# Editing an antibody Fv against an inovirus-type Gp2 protein

The target is an inovirus-type Gp2 protein from Escherichia coli: MPKSYTPNWFFTALLDNHINQMMARYSCLRALRMDFFYRKDTPDFLQPDHRWLELQLRMLLEQVEQFENIVGFFWVIEWTADHGFHAHVVFWIDRQRVKKIYPFAERIAECWQAITYNCGSAHRKRKLTAVCSHQTRIGNLDAHLTQTD

The starting Fv, numbered sequentially along each chain: VH: EVQLQESGPSLVKPSQTLSLTCSVTGDSIDSRFWSWIRKFPGNKLEYMGYISSSGNTNYHPSLKSRISITRDTSKNQHYLQLSSVTTEDTATYYCANDGLRYWGEGTLVTVSA VL: DIVLTQSPATLSVTPGDSVSLSCRASQSVFFRLHWYQQKSHESPRLLIKYASTSVSGIPSRFSGSGSGTDFTLSINSVETEDFGMYFCQQSLQLPPTFGGGTKLEIK

Predicted complex (target, then binder):
Amino acid sequence: MPKSYTPNWFFTALLDNHINQMMARYSCLRALRMDFFYRKDTPDFLQPDHRWLELQLRMLLEQVEQFENIVGFFWVIEWTADHGFHAHVVFWIDRQRVKKIYPFAERIAECWQAITYNCGSAHRKRKLTAVCSHQTRIGNLDAHLTQTD
Amino acid sequence: EVQLQESGPSLVKPSQTLSLTCSVTGDSIDSRFWSWIRKFPGNKLEYMGYISSSGNTNYHPSLKSRISITRDTSKNQHYLQLSSVTTEDTATYYCANDGLRYWGEGTLVTVSA
Amino acid sequence: DIVLTQSPATLSVTPGDSVSLSCRASQSVFFRLHWYQQKSHESPRLLIKYASTSVSGIPSRFSGSGSGTDFTLSINSVETEDFGMYFCQQSLQLPPTFGGGTKLEIK
Repeated sequence: MPKSYTPNWFFTALLDNHINQMMARYSCLRALRMDFFYRKDTPDFLQPDHRWLELQLRMLLEQVEQFENIVGFFWVIEWTADHGFHAHVVFWIDRQRVKKIYPFAERIAECWQAITYNCGSAHRKRKLTAVCSHQTRIGNLDAHLTQTD
Repeated sequence: EVQLQESGPSLVKPSQTLSLTCSVTGDSIDSRFWSWIRKFPGNKLEYMGYISSSGNTNYHPSLKSRISITRDTSKNQHYLQLSSVTTEDTATYYCANDGLRYWGEGTLVTVSA
Repeated sequence: DIVLTQSPATLSVTPGDSVSLSCRASQSVFFRLHWYQQKSHESPRLLIKYASTSVSGIPSRFSGSGSGTDFTLSINSVETEDFGMYFCQQSLQLPPTFGGGTKLEIK
């Protein structure tokens, strides 16, 4: 079946504003995209609204802010029948300080598992995106963020 | 099912390093975190820290300067080292898996001159 | 750290009695509260996870309730094998913390 997503204009405007704020401070960033879920048979998955997920996401982000090379993030919460409440997160990495990104993704995923007491899982999206103030259009990043599998 | 067993010296002198081994048997493929917990005289339990399957550690803040948790995946073993011990470190030491679901039998370590 | 206060410290009962053990948290832990039993010379045994979720292999006479800051472990018709220590543990924040325990003893 075709997978399609038409971005809400409000979401697009929030993302564009966020990217503009980041580009005022950094010349080039790498986007590490990760999705955060709960396993279906857990109390975390069965929560009636997004508030539990948001609490645990904020706990995660507080820990990740202490990582030396993570300079920012942008996140949204989505609900679907298949995955329940889950989060899409972009972690911004300063390109000048990072040699390898895969260890960051693994470390973040383990933080999520520790925070959720192993009720959660996290998945890195393979496609990396760089955003540079003089070379990369913001619209290209928006397309990458809205075309998740 | 996971089975865990602690081993190491039962008597340690003050200022030395306490060293314990946790040996893991059974199906451990789903376990992501391996924890150390100790129980003091008087039934007070203290979570000491964990090591993840990728080698990342997290330690109780009060122990951070003295604790080291390491692993040897080829032997399916995890190790606790606690340096500069005092009599206040006398406790029964346990290892446990994710969610503290399965615990080892525990080993009493006495710190005395 | 999140402090867990268990009461009573000791509970003396006759086999067949039904009892309730209390655990109170210094701040909300939501549903991230777990109960353990520890008999003499044994390791802790997980009884109830996530405040009220049963654990495979645990007798149905054990049940948990509560959320936020106030939690209860109930034992319906205590049996002789149930005497020992009971601990609560929170898993909301690292480090996980334990309550001081309740000793369940024969009257």

All structures and binding effects here are computed, not measured, with each design judged by a model's score for its interface.

Design 1. The edits are heavy R32Y in CDR-H1 and light R32A in CDR-L1. Heavy R32 forms a salt bridge with target E110 and hydrogen-bonds to Q113. Light R32 pairs with target D44, lies against W52 and T116, and hydrogen-bonds to the T116 backbone. By the score, the result is far inferior to the start, and no reliable complex is predicted. Losing the salt bridges may be why, but the two edits cannot be separated here.

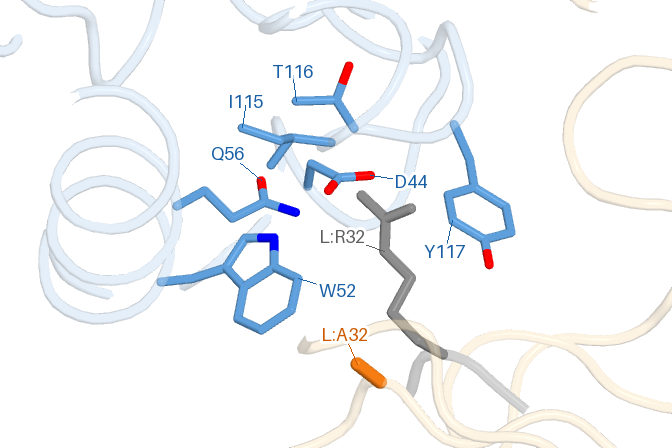
Light R32A, with the old side chain gray, the new one orange, and target residues including D44, W52 and T116 blue. Throughout, dashed lines are the polar contacts of just the one model drawn; the text counts only contacts that most of the models share.

Design 2. Heavy S52T changes a CDR-H2 serine that hydrogen-bonds to target E110, and light L92F changes a CDR-L3 leucine resting on target W52. This design is superior to the start and becomes the current lead. The threonine keeps the hydrogen bond and adds packing against E110, while the phenylalanine covers target W52, L55 and M59. Light Y50 loses touch with target Y117. Both edits plausibly bury more surface, so either could be responsible.

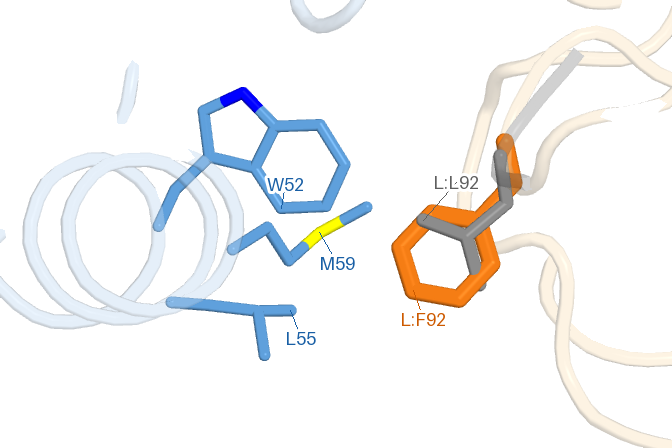
Light L92F beside target W52, L55 and M59.

Design 3. Heavy R32Y is paired with heavy S54Q in CDR-H2. In the current lead, the arginine only grazes target Q113, while the serine touches target E106 and hydrogen-bonds to E110 through both backbone and side chain. The score rates the pair inferior. The tyrosine bonds to target E110 and contacts Q113 and N118, but the glutamine merely leans on E110, and heavy T52 loses its hold there. Disrupting the short hydroxyl side chains around this carboxylate probably costs more than the tyrosine adds.

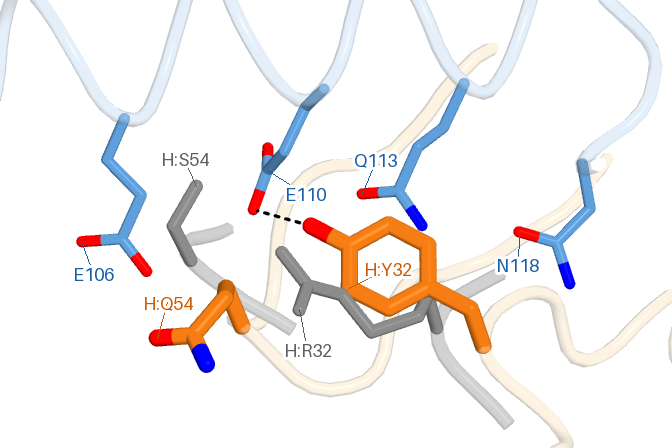
Heavy R32Y and S54Q near target E106, E110, Q113 and N118.

Design 4. Heavy Y50A removes a CDR-H2 ring that sits against target A114. The design is far inferior to the current lead. Alanine makes no lasting contact, heavy F33 leaves target Q113 and A114, and heavy S54 loses its backbone bond to E110. Heavy R32 also ends up near the like-charged target R39. The tyrosine likely braces its neighbors, making it more important than its own contact suggests.

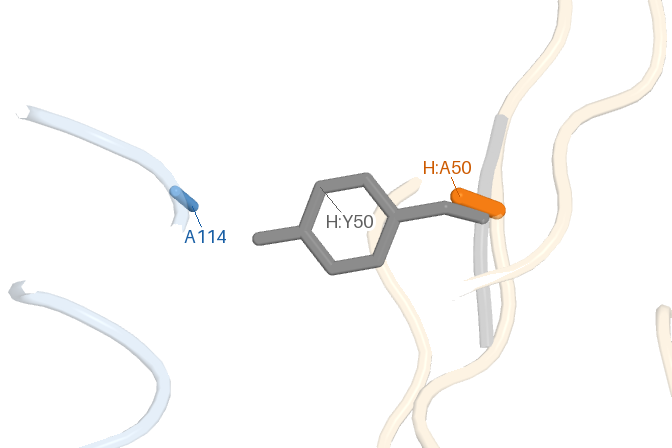
Heavy Y50A opposite target A114.

Design 5. Heavy S54T alters the serine bonded to target E110, and light F31G removes a CDR-L1 ring nestled among target P43, D44, Q47 and W52. Together they score as far inferior, with no trustworthy placement on the target. Glycine would leave the ring's space empty, though the branched threonine could also interfere.

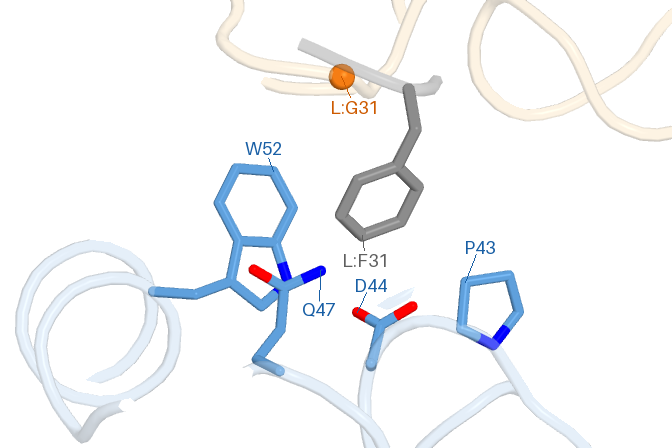
Light F31G with target P43, D44, Q47 and W52.

Design 6. Light F30Y adds a hydroxyl to the CDR-L1 ring lying on target W52 and L55. The score is essentially unchanged, and the current lead stays. Tyrosine touches the same residues, suggesting that the ring does the work and the hydroxyl is simply tolerated.

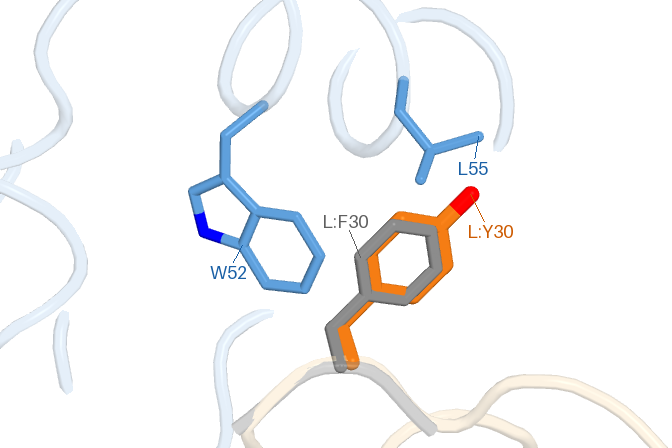
Light F30Y against target W52 and L55.

Design 7. Light F31Q and R32Y replace both the ring beside target P43 and W52 and the arginine paired with target D44. The outcome is far inferior, and the model cannot settle on a complex. The edits probably compound each other, since glutamine lacks a flat hydrophobic face and tyrosine lacks a positive charge.

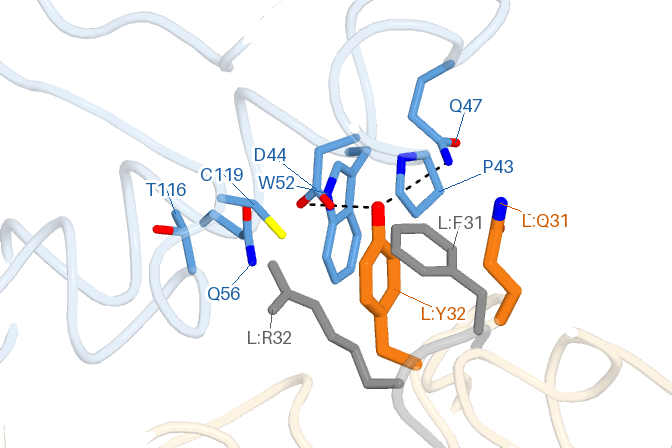
Light R32Y and F31Q near target P43, D44, Q47, W52 and T116.

Design 8. Light F31S, on its own, puts a small polar residue in place of the ring touching target P43, D44, Q47 and W52. It proves far inferior to the current lead, again without a dependable pose. Changing this position is therefore enough to undo the predicted interface, most likely because serine cannot fill the space.

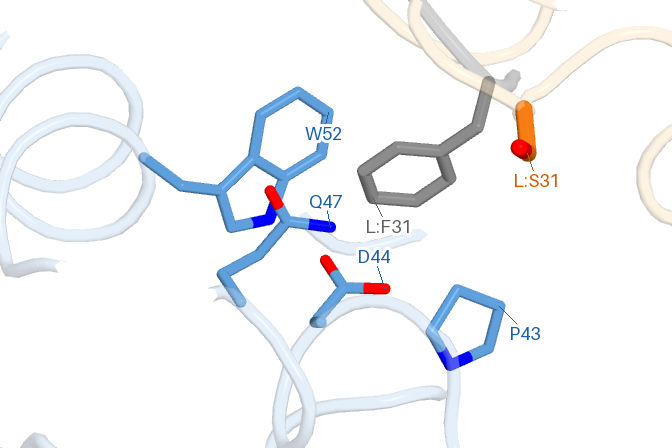
Light F31S among target P43, D44, Q47 and W52.

Design 9. Heavy S53W enlarges a CDR-H2 serine that just brushes target E110, while light R32Q neutralizes the partner of target D44. By the score this is far inferior, and the docking is uncertain. Glutamine can hydrogen-bond but cannot form a salt bridge, and tryptophan may crowd the heavy loop. Either could explain the loss.

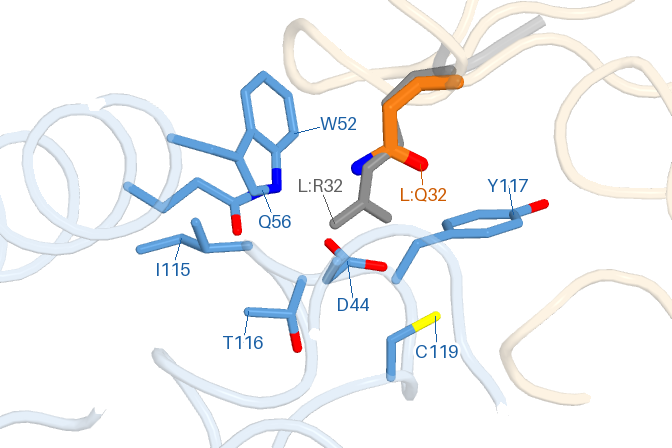
Light R32Q near target D44, W52 and T116.

Design 10. Light R32M replaces the arginine spanning target D44, W52 and T116, and light S91W replaces a CDR-L3 serine next to target Y117. A far inferior design results, with no credible pose. Methionine offers a long chain without the charge, and tryptophan may be too bulky. Every replacement of light R32 so far points to a need for arginine, though each comes with a second edit.

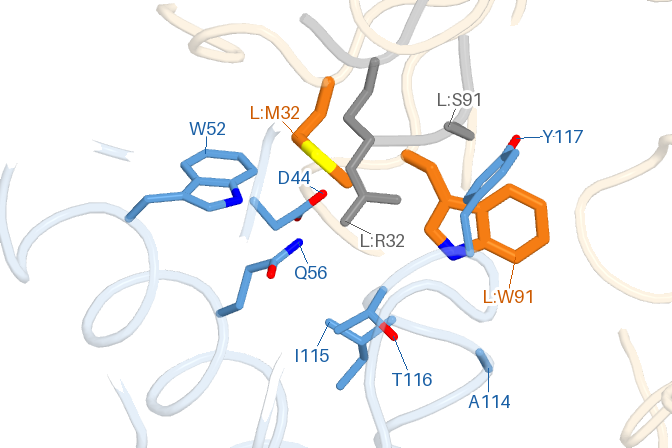
Light R32M and S91W with target D44, W52, T116 and Y117.

Design 11. Light F30V shrinks the ring that covers target W52 and L55. The score places it as inferior to the current lead. Valine still meets W52 but no longer reaches L55. Since tyrosine is tolerated here, reach seems to matter more than hydrophobicity alone.

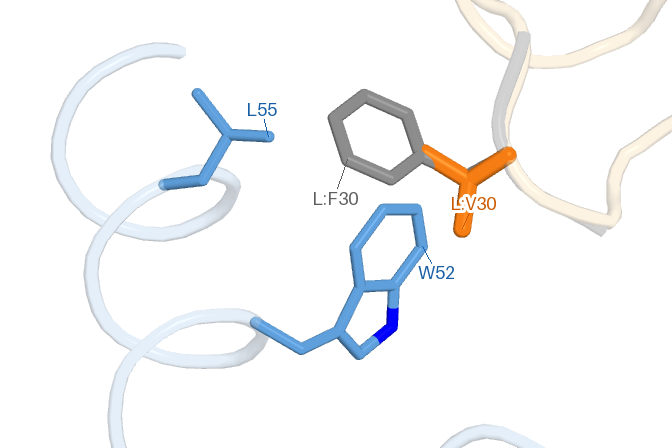
Light F30V beside target W52 and L55.

Design 12. Heavy D98H changes a CDR-H3 aspartate that hydrogen-bonds to target N118. The design is superior and takes over as the current lead. Histidine bonds to the backbone of target A114 and rests against A114 and Y117. Light L94 now meets target A114, I115 and Y117, while light H34 and Q89 lose contact with Y117. A ring that both packs and hydrogen-bonds apparently suits this partly nonpolar patch better than a carboxylate.

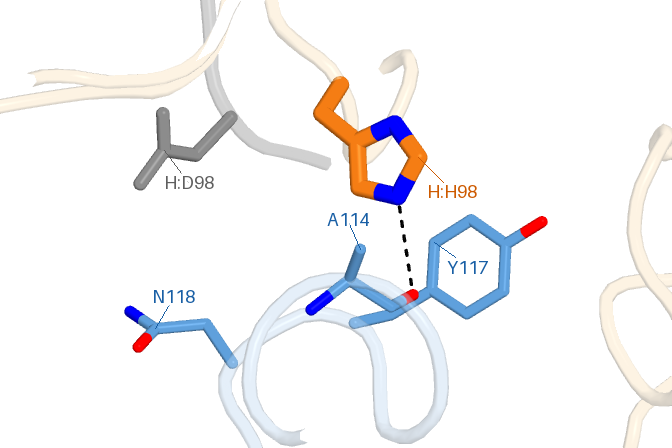
Heavy D98H with target A114, Y117 and N118.

Design 13. Heavy G99E in CDR-H3 and light P96A in CDR-L3 change residues that only skim target Y117. The pair scores as superior, and both edits join the current lead. Glutamate lies along target Y117 and N118 and hydrogen-bonds to N118. Alanine packs against Y117 and makes a backbone hydrogen bond to it, as light Q93 now does too. Replacing proline frees a backbone NH, which may help, but neither edit is tested alone.

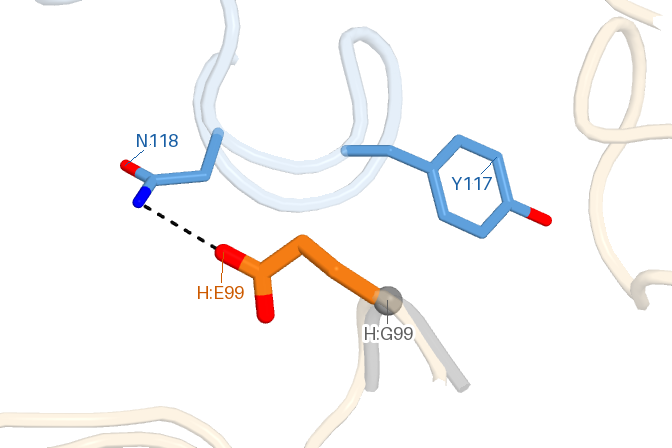
Heavy G99E beside target Y117 and N118.

Design 14. Light F31G removes the ring among target P43, D44, Q47 and W52, and light Y50L replaces a CDR-L2 tyrosine touching target P43 and C119. This comes out far inferior to the current lead. Glycine hardly reaches P43, and leucine keeps P43 but loses C119. New contacts appear elsewhere, but heavy N56 and E99 lose their bonds to target E110 and N118. The missing phenylalanine is the likeliest cause, given design 8, although the leucine may contribute.

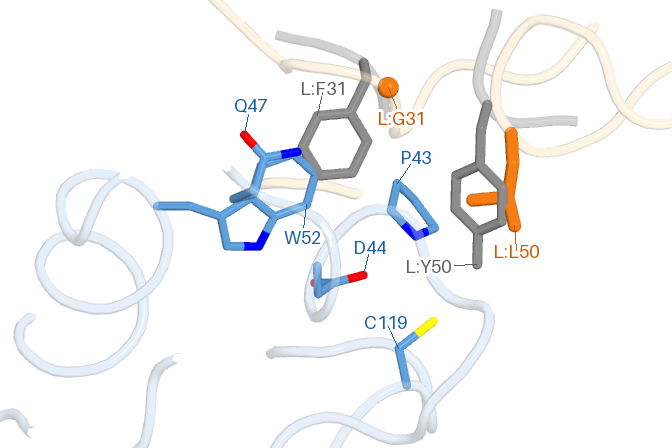
Light F31G and Y50L near target P43, D44, Q47, W52 and C119.

Design 15. Heavy F33K replaces a CDR-H1 ring lying across target E110, Q113 and A114. It is inferior by the score. Lysine touches the same residues and hydrogen-bonds to Q113, but forms no salt bridge with E110. Heavy E99 and light Q93 lose their bonds to target N118 and Y117. A rigid ring may steady the interface better than a flexible, charged chain.

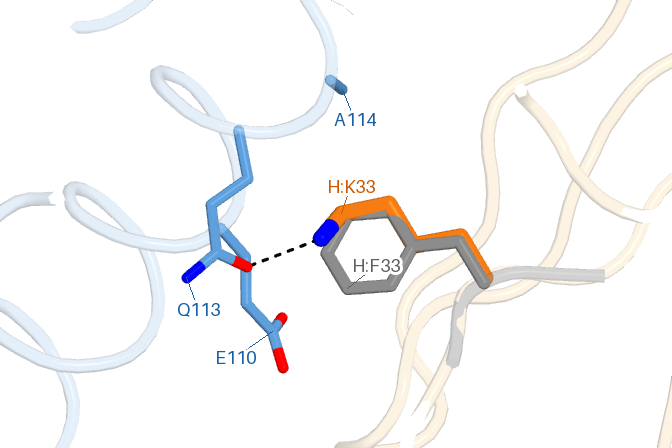
Heavy F33K against target E110, Q113 and A114.

The best overall is design 13, far superior to the start by the score and with a confidently predicted interface. It carries heavy S52T, D98H and G99E, and light L92F and P96A.

Its sequence: VH: EVQLQESGPSLVKPSQTLSLTCSVTGDSIDSRFWSWIRKFPGNKLEYMGYITSSGNTNYHPSLKSRISITRDTSKNQHYLQLSSVTTEDTATYYCANHELRYWGEGTLVTVSA VL: DIVLTQSPATLSVTPGDSVSLSCRASQSVFFRLHWYQQKSHESPRLLIKYASTSVSGIPSRFSGSGSGTDFTLSINSVETEDFGMYFCQQSFQLPATFGGGTKLEIK

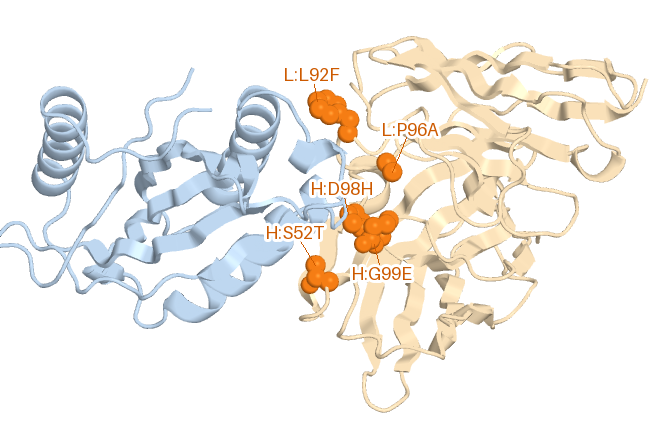
The whole final complex, with the target pale blue, the binder pale orange, and side chains that differ from the start as orange spheres.

Around target W52, the predictions favor aromatic rings: phenylalanine at light 31, phenylalanine or tyrosine at light 30, and probably phenylalanine at light 92. They also appear to favor arginine at light 32, opposite target D44. On the helix bearing target E110 and A114, they favor rings at heavy 33 and 50, with short hydrogen-bonding side chains at heavy 52, 54 and 56. Around target Y117 and N118, they favor histidine at heavy 98, and glutamate at heavy 99 together with alanine at light 96.

The predictions argue most clearly against shrinking light F31, light F30 or heavy Y50, and against lysine at heavy 33. On the weaker evidence of paired edits, they also discourage neutralizing light R32, lengthening heavy S54, or placing tryptophan at heavy 53 or light 91.